# Fitting a helical minibinder to a glycine cleavage system repressor

A phenylalanine on a surface loop is the landmark of this site on the glycine cleavage system transcriptional repressor from Echinimonadaceae. Beside it lie strands bearing leucine and methionine side chains, and beyond them a helix and loop rich in acidic residues. Our starting binder is a helical miniprotein of 84 residues.

Target sequence: MKTIVISIIGPDRSGIVDEVSTCLIDHHGNWLGSSMSLMAGQFAGIVEASLPEQQLAGLTEQLQLLSNLTIHVADGSTQPQPEQSTLEFVVTANDRPGIVQQVSSCLAKLNINVLLLETECESAAHFGGNLFHARINAALPEQLTAEDVWAALEALSDDLMIDQDIV

Starting binder sequence: SEEERARERLLERLERGYPKLYALMKRMGLSLRDVPPAVLEEVLELLESKESPEAKRKAVFAVFAYLRGRRAAFDRLMAEARAQ

Structure prediction before any mutation:
């Protein structure tokens, strides 16, 4: 059994997930996990899967035949993940140019590995403007605490909130 | 306690007078029970004196800054909101 990661992107239509999952079943694959979304008319994401190594070439060929999808197959790791503290939180701030770059740069300077980043811009009509939200799962270096992360992010601006109580 | 009763009355004023703002504060996870009554009163007086959506937004961020111990950020946000 070989572990792979499949990335997909293409114009949204019904049946994309079914077509990809059918390709996996046809090649004796196991769907292990995934993260996929519709954004601005494009459906995109990644699938972690396992299958017999001799089936990989056939699966890859069949996936490339799916209409209006760009697909890439990458090798996956089966090694145990290094043990690290993880942190889940939401950043809320006034939406402004560069906010994503500022947040991501802040985390990168701390050697934080971002495991998940989901962002959105929310219209807050009673505030007269837009709010930026980022839901983040992060793996921390051993010596770094959550408070170190909060202090660094809060130094970016006064108009920034962090919610560590994930709903 | 006297402090807790004062906080509860101020939170009731906030919820009754600014239900959308109160709902936003709750959705964002602000622990309003940890805000001293004097700070809540200062925020309410600002909200009651300003019609500006910008001032209301700054008040929300100011409460969060206070709860995080960021007193300088709180002071700056409140001053900016009053200048609206």
């Amino acid at each position: 059994m070989k572990t792979i990661v499949i990335s997909i992107i293409g114009p949204d239509r019904s049946g994309i997930v079914d077509e990809v999952s059918t390709c996996l079943i046809d090649h004796h694959g196991n769907w292990l996990g995934s993260s996929m979304s519709l954004m601005a008319g494009q459906f995109a994401g990644i699938v972690e899967a396992s299958l017999p190594e001799q089936q990989l070439a056939g699966l890859t060929e069949q996936l490339q035949l799916l209409s209006n999808l760009t697909i890439h197959v990458a090798d996956g790791s089966t090694q145990p993940q290094p043990e690290q503290s993880t942190l889940e939180f939401v950043v809320t701030a006034n939406d402004r140019p560069g906010i994503v770059q500022q947040v991501s740069s802040c985390l990168a300077k701390l050697n934080i590995n971002v495991l998940l980043l989901e962002t959105e811009c929310e219209s807050a009509a009673h505030f007269g403007g837009n709010l930026f939200h980022a839901r983040i799962n992060a793996a921390l270096p051993e010596q770094l605490t959550a408070e170190d992360v909060w202090a660094a992010l809060e130094a970016l601006s006064d108009d920034l909130m962090i919610d560590q109580d994930i709903v | 306690s006297e402090e807790e009763r004062a906080r509860e009355r101020l939170l009731e004023r906030l919820e009754r007078g600014y239900p959308k703002l109160y709902a936003l504060m709750k959705r964002m996870g602000l622990s309003l029970r940890d805000v001293p009554p004097a700070v809540l009163e200062e925020v309410l007086e600002l909200l009651e004196s300003k019609e500006s959506p910008e001032a209301k937004r700054k008040a929300v961020f100011a409460v969060f800054a206070y709860l995080r111990g960021r007193r300088a950020a709180f002071d700056r946000l409140m001053a900016e909101a009053r200048a609206q």

Every structure and every change in binding described here is a computer prediction, with no measurement behind it.

At the start, binder residues L21 and L24 of helix 2 join P53 and R57 of helix 4 around that landmark, target F127. The binder's M28, F61 and F64 cover the strand surface around target L160 and M161, while its R68, R70 and R76 pair with target acids E147, E154 and D158. Each mutant is made from, and compared with, the current lead, meaning the best design so far. Mutations always refer to the binder.

## 1. R57->K

The mutation R57->K brings a predicted gain in affinity. The helix 4 arginine hydrogen-bonds to target N94 and rests against both N94 and F127. Lysine keeps the hydrogen bond, the F127 contact and the positive charge, giving up only the packing against N94. Its slimmer tip may fit more easily, although the contacts show no clear advantage. This mutant becomes the current lead.

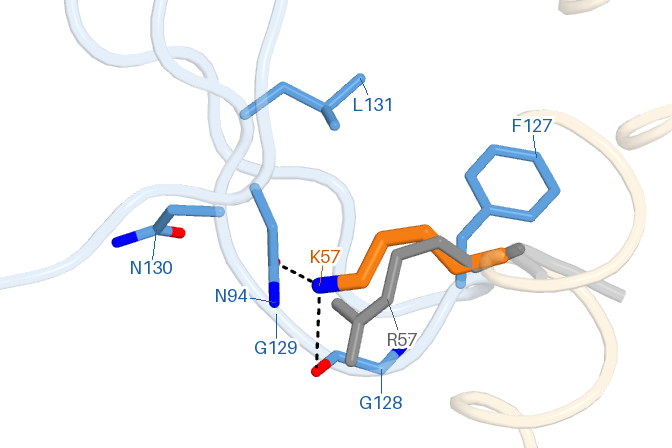
R57->K beside target N94 and F127, with the old side chain in gray, the new one in orange and target residues in blue. In every panel, a dashed line is a polar contact in that particular model; a bond that most other predictions lack is treated as absent in the text.

## 2. F61->I

F61->I is expected to reduce affinity sharply. From the middle of helix 4, the phenylalanine touches target A93, L131, D159, L160 and M161. With isoleucine, the binder has no reliable placement on the target. Isoleucine is also hydrophobic, but it is shorter and branches near the backbone, so it probably cannot fill the space the ring occupies. F61 stays.

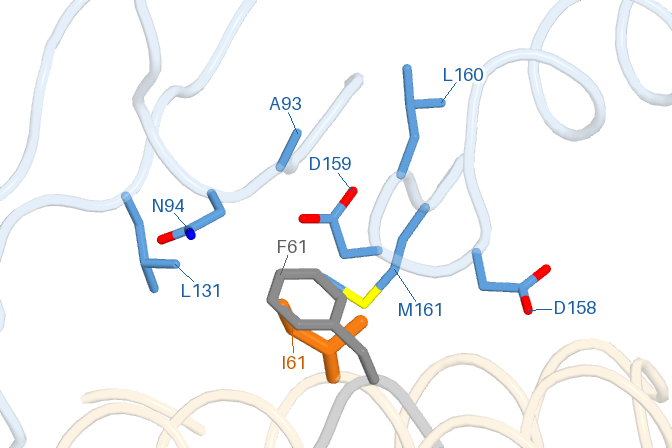
F61->I among target A93, L131, D159, L160 and M161.

## 3. L21->M + K57->R + F61->M

Combining L21->M + K57->R + F61->M gives a large predicted loss. The mutations disturb L21 and K57, both against target F127, along with the ring that covers the strands, and no dependable complex emerges. The earlier mutants cast suspicion on removing F61 and on restoring arginine, but the effects cannot be separated here. The lead is unchanged.

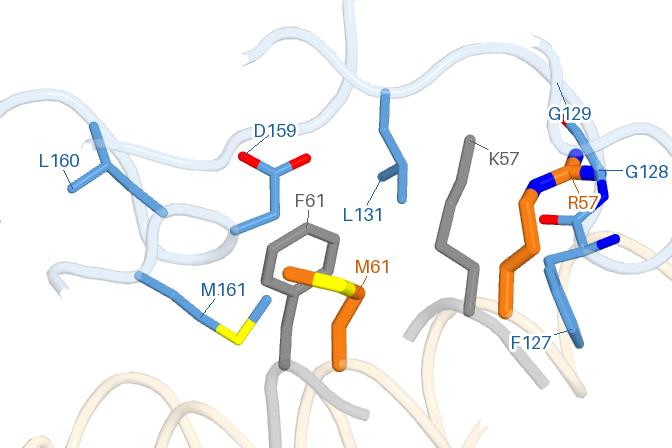
F61->M and K57->R near target F127, L131 and M161, with the mutant laid onto the earlier design's pose.

## 4. K20->H + A73->R

For K20->H + A73->R, the predicted loss is large, and neither mutation is kept. In the lead, binder K20 hydrogen-bonds to and lies against target H126, while A73 of helix 5 touches target D158. Histidine shortens the first side chain, and arginine greatly enlarges the second. The mutant's binding mode is too uncertain to show which matters more.

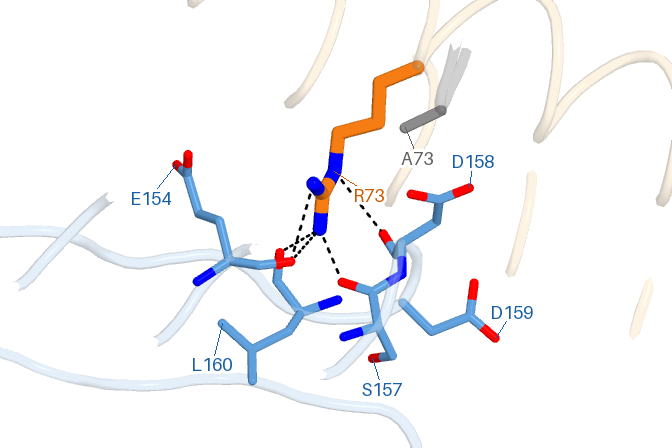
A73->R near target E154, S157 and D158.

## 5. A73->K

On its own, A73->K is expected to reduce affinity greatly. A lysine next to target D158 looks like a ready-made salt bridge, yet the binder no longer settles into a credible position. Alanine is already close enough to touch that aspartate, so a long side chain may crowd the interface whatever its charge. The same could apply to the arginine of mutant 4. The lead retains A73.

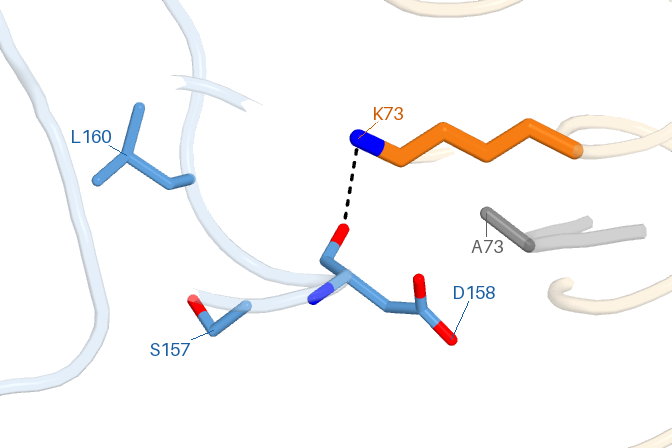
A73->K beside target S157, D158 and L160.

## 6. L21->P + R68->H + R70->K

A large predicted loss follows L21->P + R68->H + R70->K, and the mutant is dropped. In the lead, L21 touches target F127, R68 forms salt bridges with target E147 and E154, and R70 pairs with target D158 while hydrogen-bonding to the backbone of E154 and S157. The mutant yields no trustworthy arrangement to compare. Proline may distort helix 2, histidine is short and mostly neutral, and lysine lacks arginine's broad hydrogen-bonding head, so any of them could contribute.

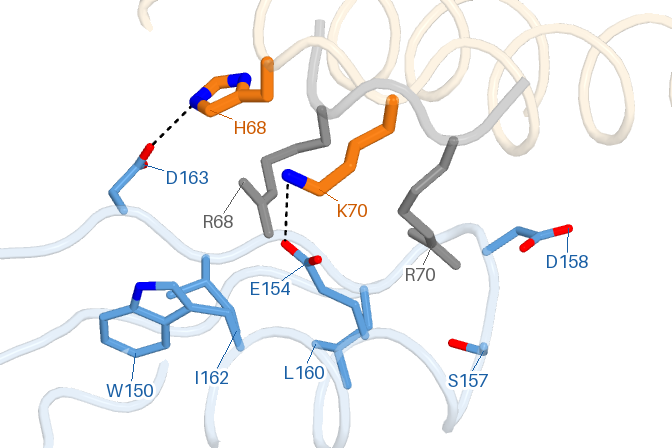
R70->K and R68->H near target W150, E154 and D158.

## 7. R68->K

R68->K produces a predicted loss. The arginine's salt bridges to target E147 and E154 disappear, and lysine only grazes target I162 and D163. Binder R70 gains a hydrogen bond to the backbone of target L160 but loses its pairing with D158, and binder F61 slips off L160. Charge alone seems insufficient here, with arginine's reach and shape probably counting too. R68 remains.

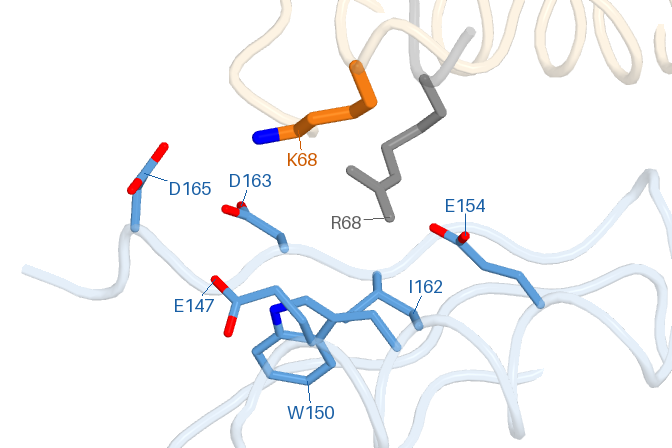
R68->K among target E147, W150, E154, I162 and D163.

## 8. L24->F + G29->H

The pair L24->F + G29->H is expected to enhance affinity greatly. Where the helix 2 leucine reaches only target F127, phenylalanine spans F127, L131 and M161, linking the target's loop to its strands. In the binder loop that follows, glycine has no consistent partner, whereas histidine hydrogen-bonds to target D163 and lies against D163 and D165. Both mutations extend the interface, so neither can claim the gain alone. Both enter the current lead.

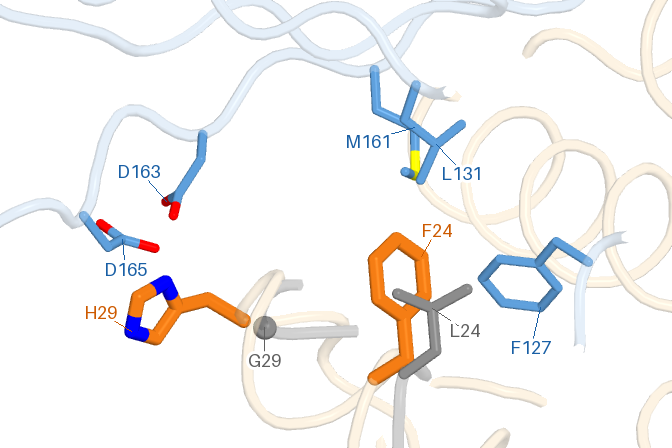
L24->F and G29->H with target F127, L131, M161, D163 and D165.

## 9. L21->I

L21->I leaves predicted affinity essentially unchanged. Either isomer rests against target F127. Elsewhere, binder F64 picks up target L160 while binder V60 loses target M161. This position appears to tolerate a change of hydrophobic shape, but with no gain the lead keeps leucine.

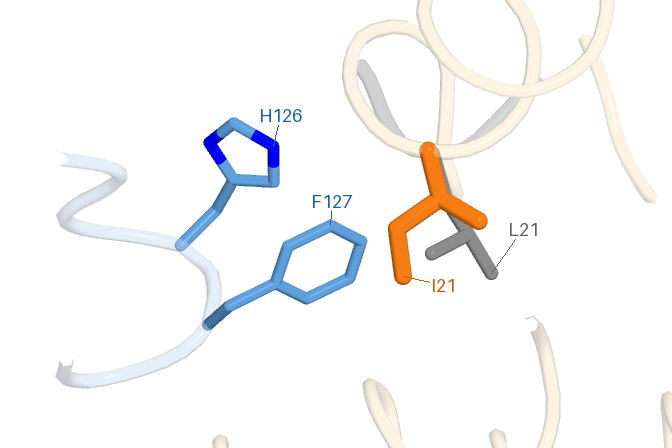
L21->I next to target H126 and F127.

## 10. F24->P + V60->F + F64->S

With F24->P + V60->F + F64->S comes a large predicted loss. Proline gives up target F127 and L131 and scarcely reaches M161. The new F60 and S64 still touch target M161, but lose F127 and I162, respectively. Binder R27 and H29 also part from target E122 and D163, although A73 gains contact with target D158. Lost aromatic packing and a distorted helix 2 are plausible causes. None of these mutations is carried forward.

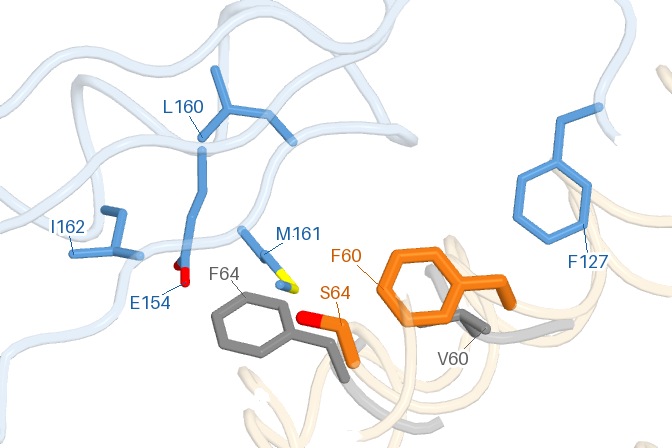
F64->S and V60->F near target F127, M161 and I162.

## 11. P53->V + K57->R

P53->V + K57->R is expected to reduce affinity, so the lead stands. Valine keeps proline's contact with target G128 but loses F127. Arginine retains the hydrogen bond to target N94, adds others to the backbone of F127 and G129, and touches L131. A richer set of contacts thus need not mean better predicted binding. The result agrees with the preference for lysine in mutant 1, though valine may share the responsibility.

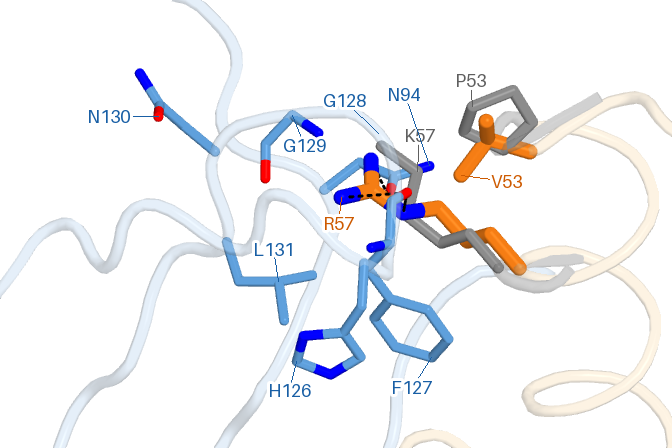
K57->R and P53->V beside target N94, F127, G128 and G129.

## 12. K57->F

The result of K57->F is a predicted loss. The ring lies against target N94, F127 and L131 but cannot make lysine's hydrogen bond to N94. New contacts from binder F64, R70 and A73 do not make up the difference. A bulky, nonpolar group may be a poor neighbor for the asparagine, and the lead keeps K57.

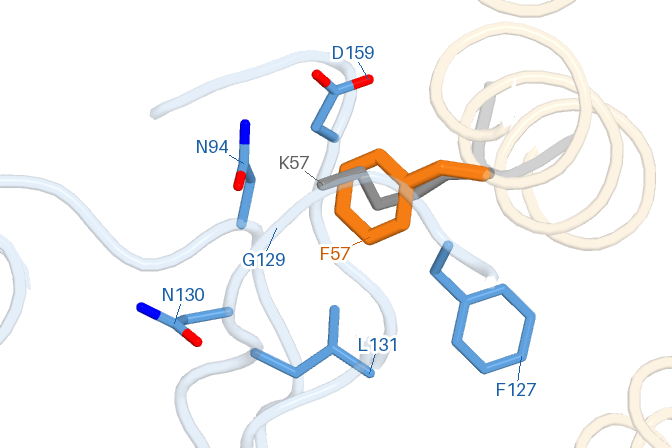
K57->F among target N94, F127 and L131.

## 13. K20->Q + L30->E

K20->Q + L30->E is expected to reduce affinity substantially and is set aside. Glutamine retains only a trace of lysine's contact with target H126, and glutamate loses leucine's light touch on target M161. Binder F24 also leaves M161, and H29 separates from target D163, even as R70 gains hydrogen bonds to the target backbone. Removing a positive charge and adding a negative one may both be costly against this acidic site.

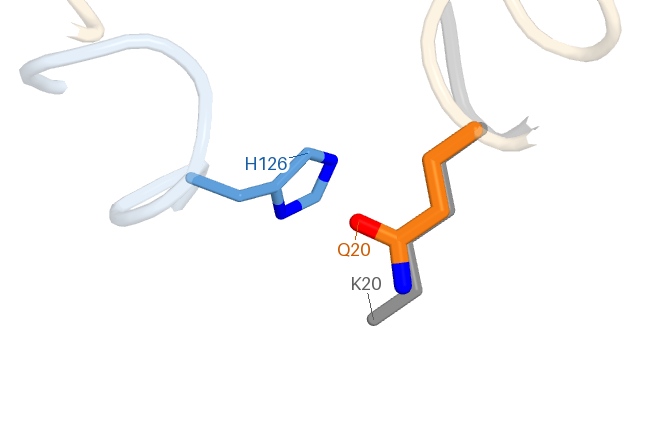
K20->Q beside target H126.

## 14. H29->K + R68->H

H29->K + R68->H carries a large predicted loss. Lysine replaces histidine's hydrogen bond to target D163 with a salt bridge, but no longer touches D165. At position 68, histidine forfeits the bridges to target E147 and E154, and binder K58 also loses its pairing with target D159. Mutant 7 makes the removal of R68 a likely contributor, while the separate effect of K29 is unknown. The lead stays as it is.

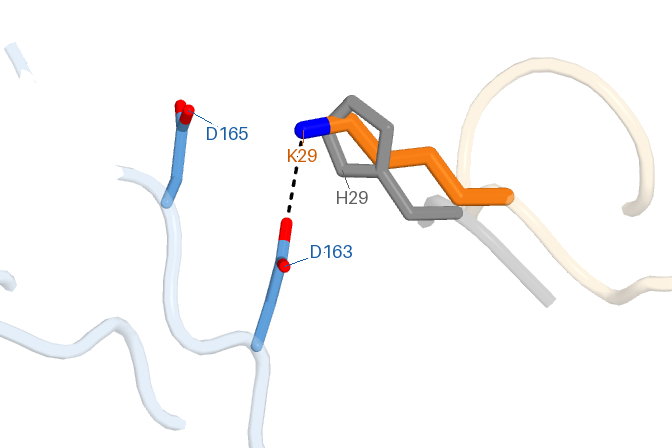
H29->K with target D163 and D165.

## 15. K57->T

K57->T makes no appreciable difference to predicted affinity. Threonine loses the hydrogen bond to target N94 and merely brushes the area around F127. Binder K20 gains a hydrogen bond to target H126, while P53 loses target F127. The N94 hydrogen bond therefore looks dispensable, and the poorer showing of arginine and phenylalanine may instead reflect their bulky ends. Lysine stays in the lead.

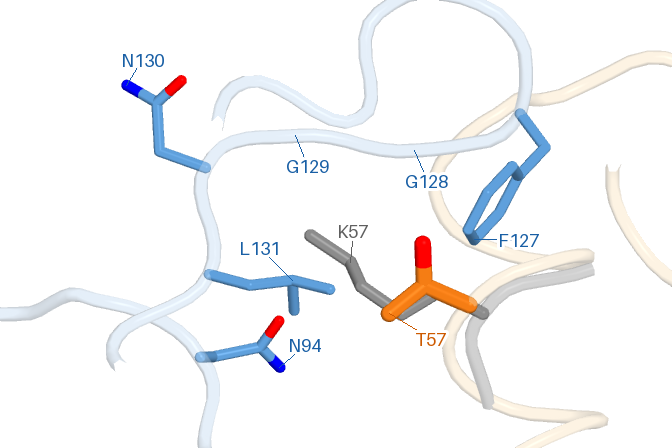
K57->T near target N94, F127, G128, G129 and L131.

## 16. M28->E + P53->V + R70->K

The predicted loss from M28->E + P53->V + R70->K is large, and the mutant is discarded. Methionine lies against target T92 and M161. Glutamate hydrogen-bonds to T92, but places a charge on M161 and close to the like-charged target D163. Lysine at 70 forms a salt bridge with target E154 while giving up arginine's backbone hydrogen bond and its bridge to D158. Valine preserves proline's contacts here, so the other mutations are the likelier causes, though neither is tested alone.

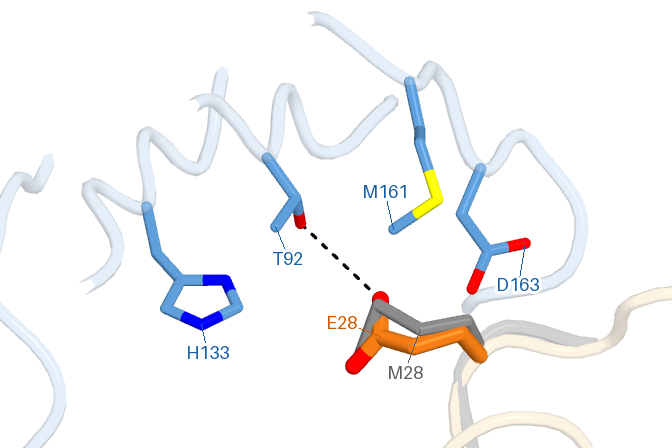
M28->E among target T92, H133, M161 and D163.

## 17. G17->D + E54->F + F64->Y

G17->D + E54->F + F64->Y is expected to enhance affinity. Tyrosine keeps the ring's packing against target M161 and I162, and adds hydrogen bonds to target E154 and the I162 backbone. Binder P53 also gains contact with target H126. Neither D17 nor F54 consistently touches the target, which makes the tyrosine hydroxyl an appealing explanation, but indirect effects of those mutations cannot be excluded. All three pass into the current lead.

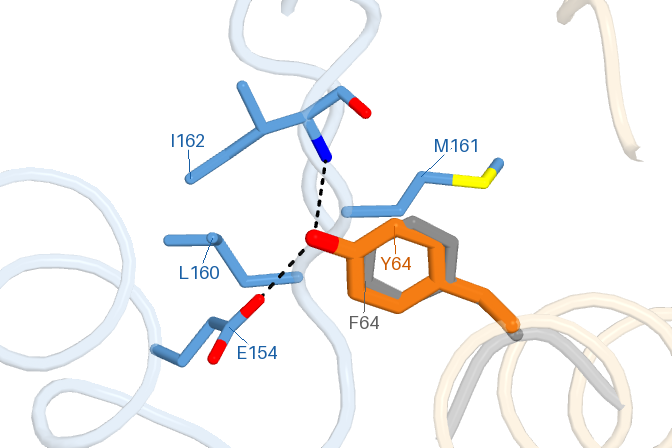
F64->Y beside target E154, M161 and I162.

## 18. H29->D

H29->D leads to a predicted loss. Aspartate still touches target D163, but exchanges histidine's hydrogen bond for a negative charge close to both D163 and D165. Repulsion probably shifts this side of the binder, since K20 loses target H126 and F24 loses target M161. Histidine is retained.

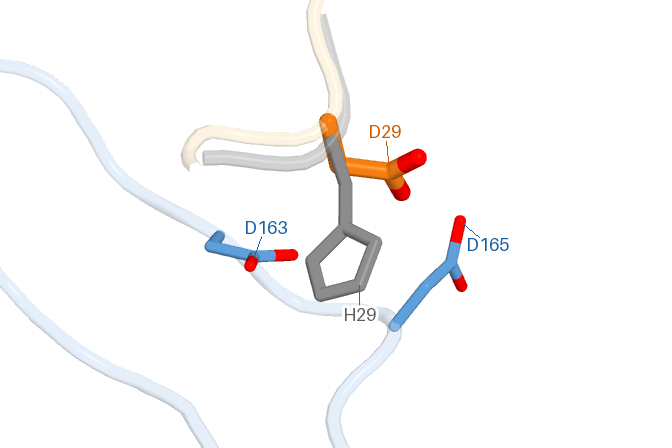
H29->D next to target D163 and D165.

## The resulting design

The best design overall is mutant 17, which carries G17->D + L24->F + G29->H + E54->F + R57->K + F64->Y. It shows a large predicted gain over the starting binder, and its interface is modelled with confidence.

Final binder sequence: SEEERARERLLERLERDYPKLYAFMKRMHLSLRDVPPAVLEEVLELLESKESPFAKKKAVFAVYAYLRGRRAAFDRLMAEARAQ

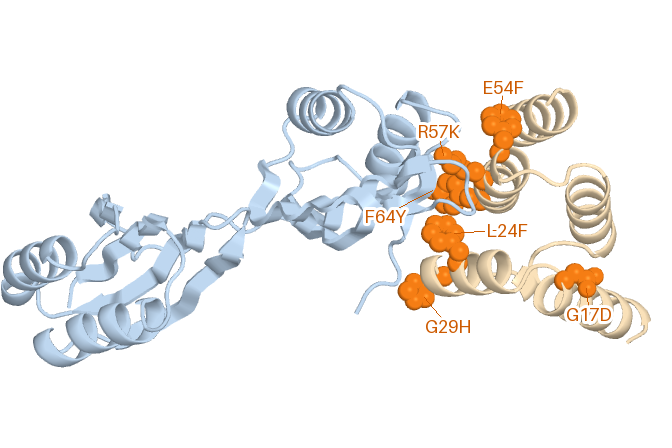
The whole final complex, with the target in pale blue, the binder in pale orange and side chains that differ from the start as orange spheres.

## What this target wants from a binder

The predictions favor an aromatic center laid across target F127, L131, M161 and I162. Binder F61 has the most direct support, since isoleucine alone brings a large predicted loss. F24 extends the packing toward the target's loop, and Y64 combines a ring with hydrogen bonds, although each arrives alongside other mutations. Around them, the favored designs keep leucine or isoleucine at 21, methionine at 28 and proline at 53.

Along the acidic rim, the predictions favor well-placed hydrogen-bond donors and positive charges: binder R68 toward target E147 and E154, R70 toward target E154, and H29 toward target D163. Size seems to matter as much as charge, with alanine preferred to lysine at binder position 73, and lysine or threonine preferred to bulkier groups at 57.

The changes to avoid, on these predictions, are shrinking the central rings, replacing R68, lengthening residue 73 and putting an acid at 29. Acids at binder positions 28 and 30, replacements for K20 and prolines in helix 2 also look unfavorable, though that evidence comes only from combined mutations.